The target is a bacterial Sel1 repeat family protein.

Target sequence: MILADYIAGEEANQRGDRQTAFQEFYAAAQKGDGRAYGKLGSMYLYGLGTKKDYHQAYIWFHMGYLTGERESERFRDAASSMMNRKEYLKAVDAAEIQRVKLNLGTEPPQQMPPKPNR

Starting nanobody, numbered sequentially along the chain: DVQLVESGGGSVQAGGSLRLSCAASGKLSYSVVHGWFRQAPGKEREGVAAGIEAFNMLYYADSVKGRFTVSLDNAENTVYLQMNSLKPEDTALYYCAADTRPPGRMYKPENYDYWGQGTQVTVSS

Predicted structure:
């Protein structure tokens, strides 16, 4: 199955069209395309094509982490370091809601080789 | 010893092209955010382009969008800046930088810990 949103997002990213890239990666992530989770998280973290938002960055990096995207944990933790405790606890709650919505497991794959490509 | 080494600068006429390279060595081969900056005489250093290597996410300043392209070569630990349709106002000392701190604005020089020596780009009318 080809997810046109992700491909369009990557094309927009390559040409520097940050707003289109954000819209397409956001759509792909909402449809459960795990390739978009870390990209969307980084767009929120750095304010690329959207307003910088550490709460949203945390959520999407956590989704990436849960799918085994190893860099997503590091960047999720970077986002959390920019939030006070109250903000952090809200982000944790929101990430749990998003995890359930995407039907993801509660833990990443254990320390195993990366899954073969999709 | 760790280094960022720029190359590819030079003099060209307006409308010309140059390709800058930034090779990373030592622990900088593991950096996940690289930036390109430039500084013209009497002006502040400004962000030009950047890449988040972990997610292949790219940033361009509005003044260079459509003319400059960043690319990443993970196998060679090298970041490139392809500069097309050069204008005299692009004349500056160009720097490569690597960000190992928690995230900040990618175009802000104070967020970067490591810097190259700079390579001069001169665009004549």
């Amino acid at each position: 199955m080809i997810l046109a949103d992700y491909i369009a997002g990557e094309e927009a990213n390559q040409r520097g069209d940050r707003q289109t890239a954000f819209q397409e990666f956001y759509a792909a992530a909402q449809k459960g395309d795990g390739r978009a989770y870390g990209k969307l998280g980084s767009m929120y973290l750095y304010g690329l094509g959207t307003k910088k938002d550490y709460h949203q960055a945390y959520i999407w990096f956590h989704m990436g982490y849960l799918t085994g995207e190893r860099e997503s944990e590091r960047f999720r933790d970077a986002a959390s370091s920019m939030m006070n405790r109250k903000e952090y606890l809200k982000a944790v709650d929101a990430a749990e809601i998003q995890r359930v919505k995407l039907n993801l497991g509660t833990e990443p794959p254990q320390q195993m080789p990366p899954k073969p490509n999709r | 010893d760790v280094q960022l080494v720029e190359s590819g600068g030079g003099s060209v006429q307006a409308g010309g092209s140059l390709r800058l390279s930034c090779a990373a060595s030592g622990k900088l081969s593991y950096s996940v955010v690289h930036g390109w900056f430039r500084q013209a005489p009497g002006k502040e250093r400004e962000g030009v382009a950047a890449g988040i290597e972990a997610f292949n996410m790219l940033y361009y300043a509005d003044s260079v969008k459509g003319r400059f392209t960043v690319s990443l070569d993970n196998a060679e630990n090298t970041v490139y800046l392809q500069m097309n349709s050069l204008k005299p106002e692009d004349t500056a000392l160009y720097y490569c930088a690597a960000d190992t701190r928690p995230p900040g604005r990618m175009y802000k020089p104070e967020n970067y810990d490591y810097w190259g020596q700079g390579t001069q780009v001169t665009v004549s009318s």

All structures and binding outcomes described here are computed rather than measured.

## Mutant 1

Taken together, Met57Trp, Leu58Ser and Pro103Leu are predicted to strongly disfavor binding. In the parent, here the starting nanobody, CDR2 residue Met57 lies against target Asn13, Phe25, Lys39 and Met43. Tryptophan may be too bulky there, but the mutant cannot be placed reliably on the target and is dropped.

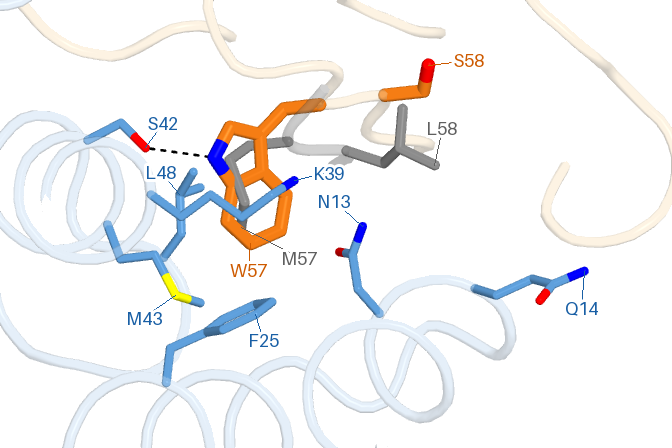
Met57Trp and Leu58Ser near target Asn13, Gln14 and Phe25, with old side chains gray, new ones orange and target residues blue. Here and below, any dashes link polar atoms that lie close in one sampled model; a bond that most other predictions lack is treated as absent in the text.

## Mutant 2

The substitutions are Val32Asn, Ile52Leu and Tyr59Arg, and the modelled hold is far looser. No credible complex forms, so the parent stays. Asparagine puts a polar group where valine met target Phe75, and arginine brings a like charge toward target Arg18. Either could contribute.

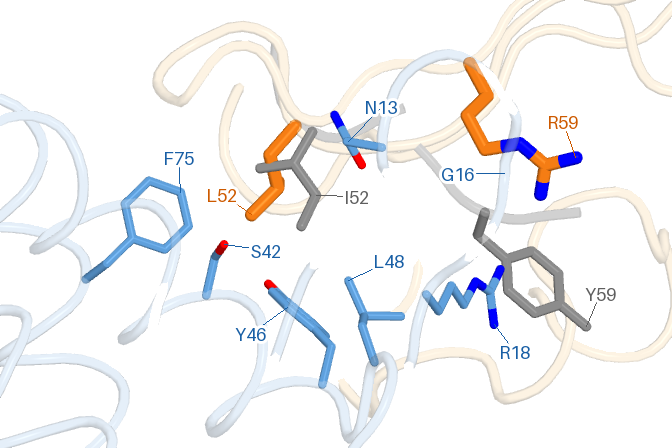
Ile52Leu and Tyr59Arg near target Arg18, Tyr46 and Phe75.

## Mutant 3

The Tyr30Ser, Met57Ile mutant's predicted affinity increases, and it becomes the parent. In CDR1, Tyr30 had no steady partner, while serine grazes target Arg74. Ile57 keeps target Phe25, Lys39 and Met43 but loses Asn13. A stiffer hydrophobic side chain may help, though the contacts offer no clear explanation.

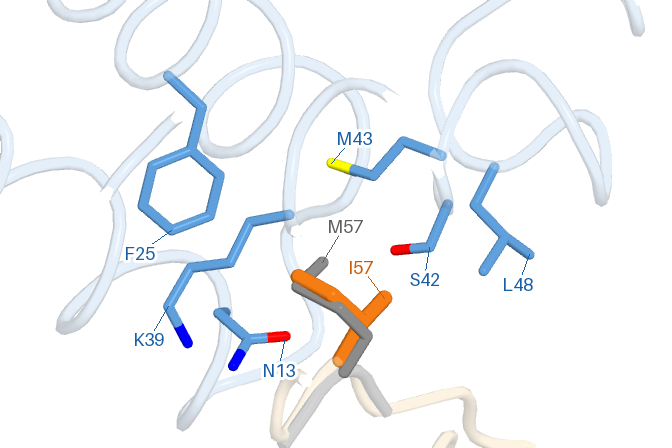
Met57Ile beside target Phe25, Lys39 and Met43.

## Mutant 4

As a set, Ile52Val, Phe55Arg and Leu58His are expected to weaken binding greatly. The mutant has no dependable binding mode and is discarded. The parent's Phe55 nestles among target Gly38, Lys39, Ser42, Phe61, Glu71 and Phe75, a partly aromatic pocket probably ill suited to charged arginine.

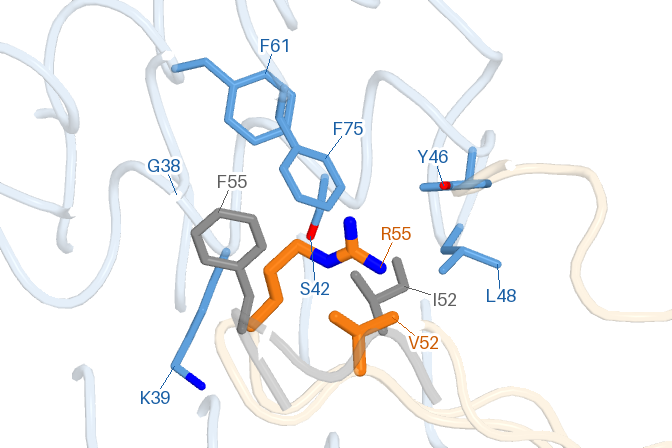
Phe55Arg and Ile52Val, laid onto the parent's pose, near target Tyr46, Phe61 and Phe75.

## Mutant 5

With Ile52Leu, Pro102Leu and Arg105Ser, the computed hold is tighter, and all three are carried forward. In CDR3, Leu102 adds target Arg74 to proline's contacts with Phe75 and Ala78, while Ser105 removes a positive charge near target Lys52. Binder Leu52 retains target Tyr46 and Phe75, and framework Asp62 gains a salt bridge to target Arg18. Broader packing and reduced repulsion are plausible causes, but neither is isolated.

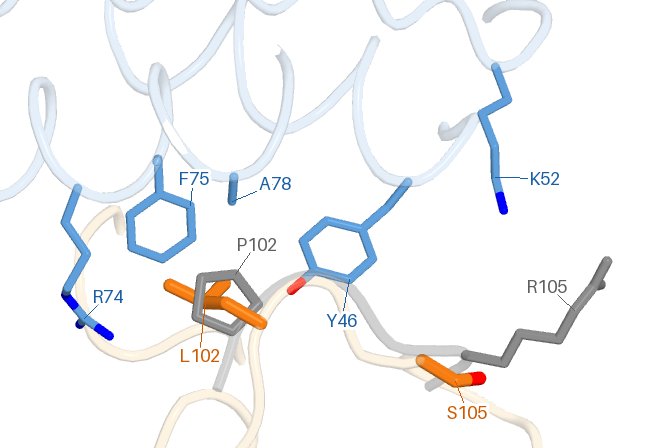
Pro102Leu and Arg105Ser near target Lys52, Arg74, Phe75 and Ala78.

## Mutant 6

The Glu53Ser, Leu58Lys, Pro103Leu mutant's predicted affinity decreases, and the parent is kept. Lys58 adds a hydrogen bond to target Gln14, while Leu103 trades target Leu45 for Ala78 and keeps Met82. Neither glutamate nor serine at binder position 53 steadily touches the target.

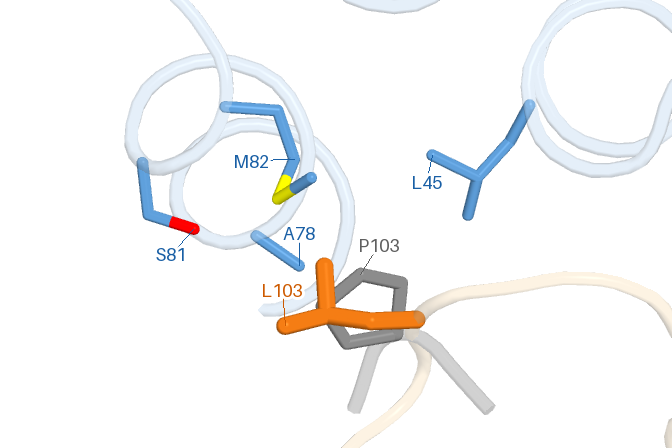
Pro103Leu near target Leu45, Ala78 and Met82.

## Mutant 7

Taken on their own, Leu58Lys and Pro103Leu appear binding-neutral in the prediction and are not adopted. Both make the same contacts as in mutant 6. The comparison implicates Glu53Ser in that earlier loss, although no direct contact explains why.

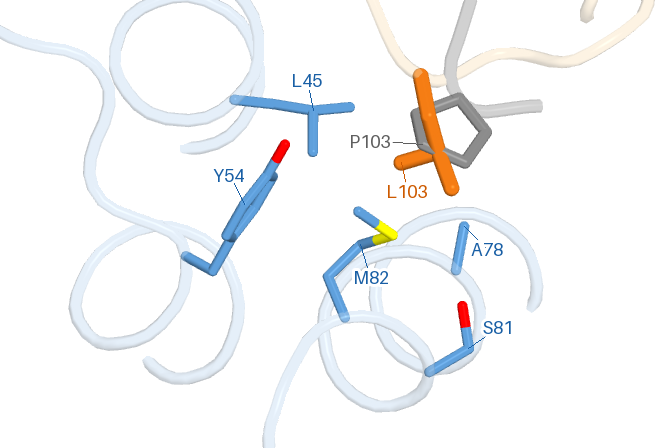
Pro103Leu with target Leu45, Tyr54, Ala78 and Met82.

## Mutant 8

The substitutions are Phe55Pro and Met106Asn, and the predicted grip is much looser. Without a trustworthy complex, the mutant is dropped. Proline removes the aromatic ring and constrains a backbone that hydrogen bonds to target Lys39. Polar asparagine probably replaces methionine poorly against target Tyr46 and Leu48.

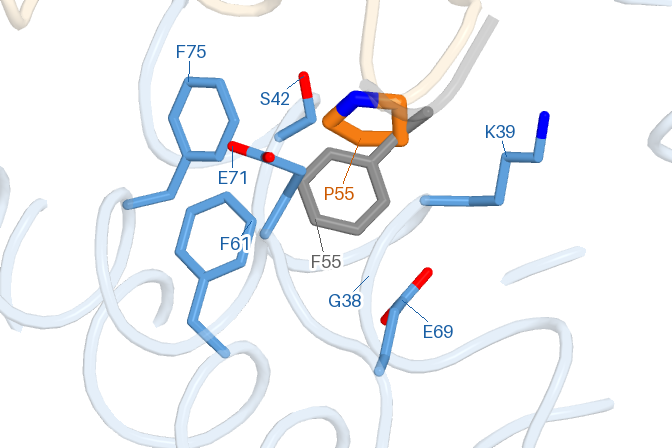
Phe55Pro among target Lys39, Phe61 and Phe75.

## Mutant 9

The Leu58Ala, Gly104Lys mutant's computed affinity falls, leaving the parent in place. Ala58 keeps the backbone hydrogen bond to target Asn13 but loses leucine's packing against Asn13 and Gln14. Lys104 brushes target Lys52, so charge repulsion may add to the cost.

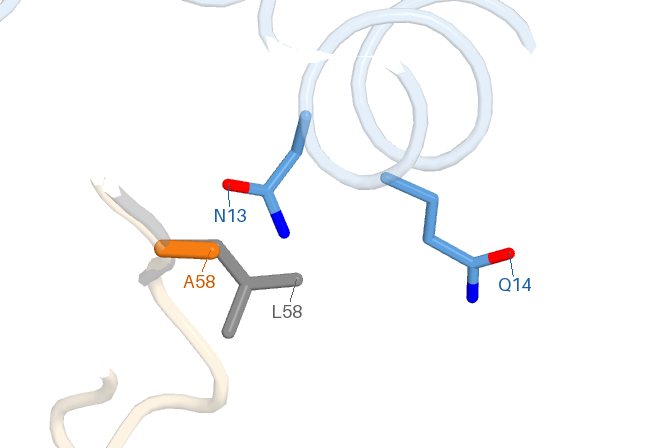
Leu58Ala beside target Asn13 and Gln14.

## Mutant 10

Together, Leu58His and Leu102Lys are predicted to disfavor binding sharply, and neither is kept. His58 retains only the backbone bond to target Asn13. Lys102 abandons target Arg74, Phe75 and Ala78 and merely skims Tyr46, suggesting that this nonpolar patch, edged by arginine, resists a positive side chain.

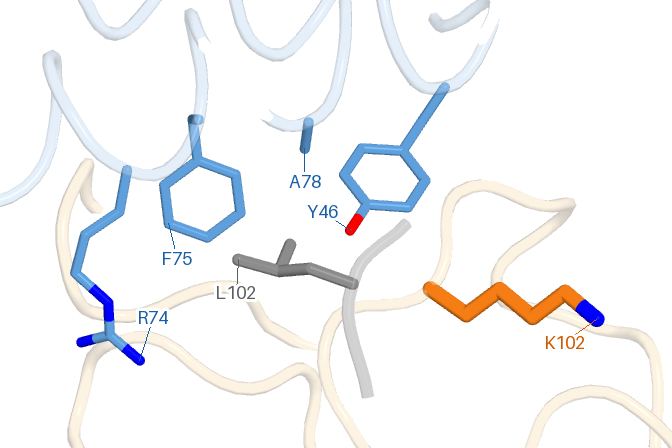
Leu102Lys near target Tyr46, Arg74, Phe75 and Ala78.

## Mutant 11

With Leu52Arg and Asn56Asp, the modelled hold is looser, so the parent stands. Arg52 hydrogen bonds to target Ser42 and Tyr46 but gives up leucine's packing against Tyr46. Asp56 loses asparagine's hydrogen bond to target Glu10, plausibly because the two carboxylates repel.

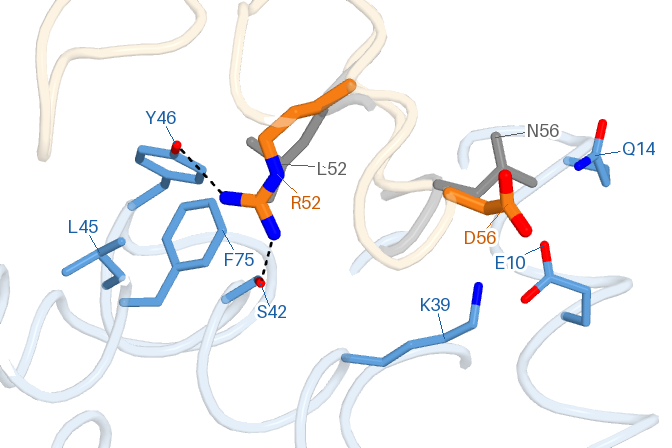
Leu52Arg and Asn56Asp near target Glu10, Ser42 and Tyr46.

## Mutant 12

The Val32Thr, Glu53Ser, Ile57Met mutant's predicted affinity is about maintained, and the parent is unchanged. Thr32 loses target Phe75, whereas Met57 reaches target Asn13, Phe25 and Leu48 beyond isoleucine's contacts. Binder Ser30 and Ser31 also gain hydrogen bonds, so gains and losses may cancel.

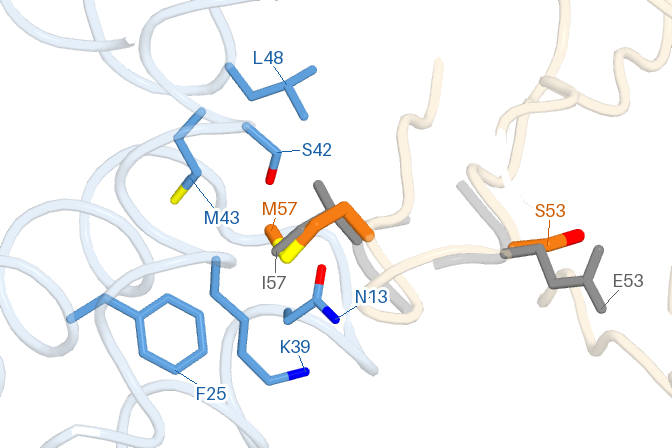
Ile57Met and Glu53Ser with target Asn13, Phe25 and Leu48.

## Mutant 13

In combination, Leu52Tyr, Asn56Ser and Ser105His are expected to disfavor binding strongly and are set aside. Tyr52 keeps leucine's partners, but Ser56 loses the bond to target Glu10, and His105 finds no steady contact. Framework Tyr60 and Asp62 also release target Arg18, suggesting a wider disturbance of the interface.

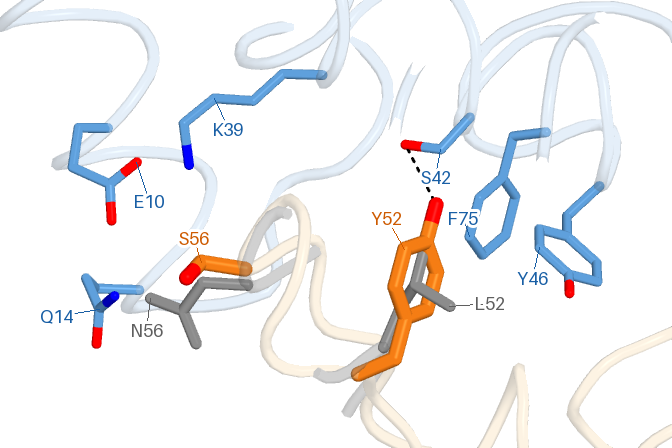
Leu52Tyr and Asn56Ser near target Glu10, Tyr46 and Phe75.

## Mutant 14

The substitutions are Ile57Met and Leu58Phe, and the computed hold is neither appreciably tighter nor looser. The parent is retained. Met57 adds target Asn13 and Phe25, while Phe58 preserves the backbone bond to target Asn13 and packing against Gln14. Methionine's longer reach again brings no net benefit.

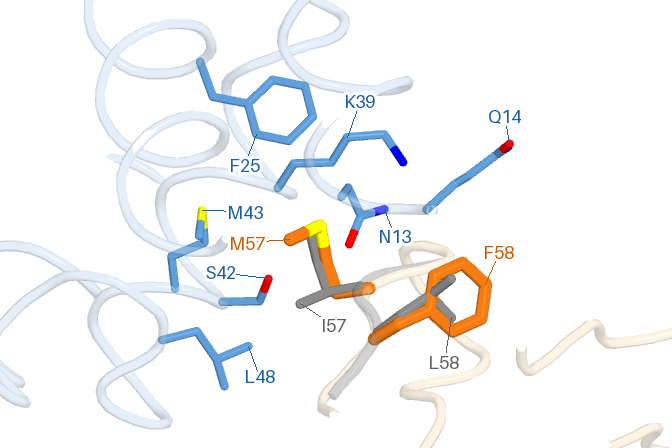
Ile57Met and Leu58Phe near target Asn13, Gln14 and Phe25.

## Mutant 15

The Leu52Ala, Pro103Leu mutant's modelled affinity decreases, and it is discarded. Ala52 loses target Phe75 and scarcely reaches Tyr46, while Leu103 leaves target Leu45 and Met82. Because Pro103Leu is tolerated in mutant 7, the shortened side chain at position 52 is the likelier cause.

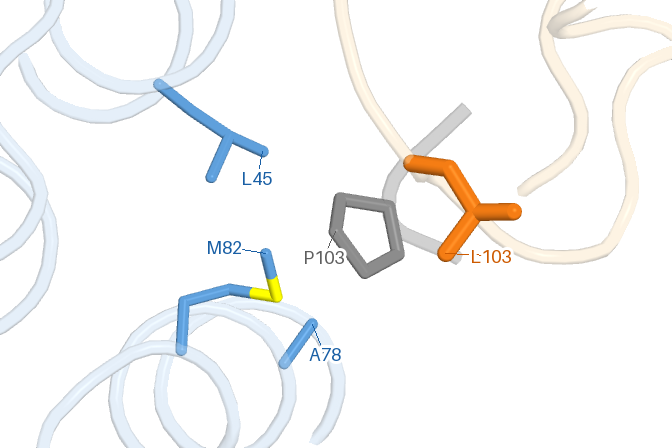
Pro103Leu with target Leu45, Ala78 and Met82.

## Mutant 16

Taken together, Phe55Leu, Leu58Ile and Leu102Arg are predicted to impair binding severely. No reliable complex emerges, and the parent remains. Leucine may underfill the phenylalanine pocket, and Arg102 may be repelled by target Arg74, but the effects cannot be separated.

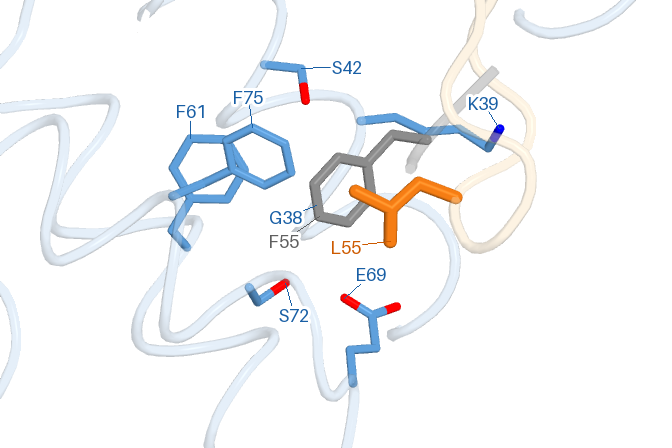
Phe55Leu among target Lys39, Phe61 and Phe75.

## What the target favors

The best design is mutant 5, predicted to bind far better than the start. It carries Tyr30Ser, Ile52Leu, Met57Ile, Pro102Leu and Arg105Ser.

Final sequence: DVQLVESGGGSVQAGGSLRLSCAASGKLSSSVVHGWFRQAPGKEREGVAAGLEAFNILYYADSVKGRFTVSLDNAENTVYLQMNSLKPEDTALYYCAADTRLPGSMYKPENYDYWGQGTQVTVSS

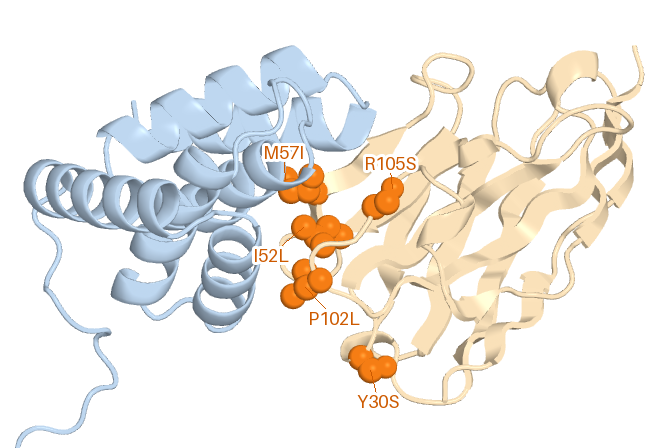
The final complex, with the target pale blue, the binder pale orange and substituted side chains as orange spheres.

The predictions favor a hydrophobic CDR2 core: Phe55 against target Phe61 and Phe75, a medium aliphatic residue at 52 spanning target Tyr46 and Phe75, and isoleucine or methionine at 57 against target Lys39 and Met43. Binder position 58 bonds to target Asn13 through its backbone and accepts leucine, lysine or phenylalanine, which all pack against Gln14. In CDR3, the favored design has leucine at 102, a small neutral residue at 105 and methionine at 106. Polar links join Asn56 to target Glu10, and Tyr60 and Asp62 to target Arg18.

Since the substitutions come in groups, individual liabilities remain inferences. The predictions argue against replacing the binder's Phe55 or Asn56, against small, charged or aromatic residues at 52, and against positive CDR3 side chains near target Lys52 or Arg74.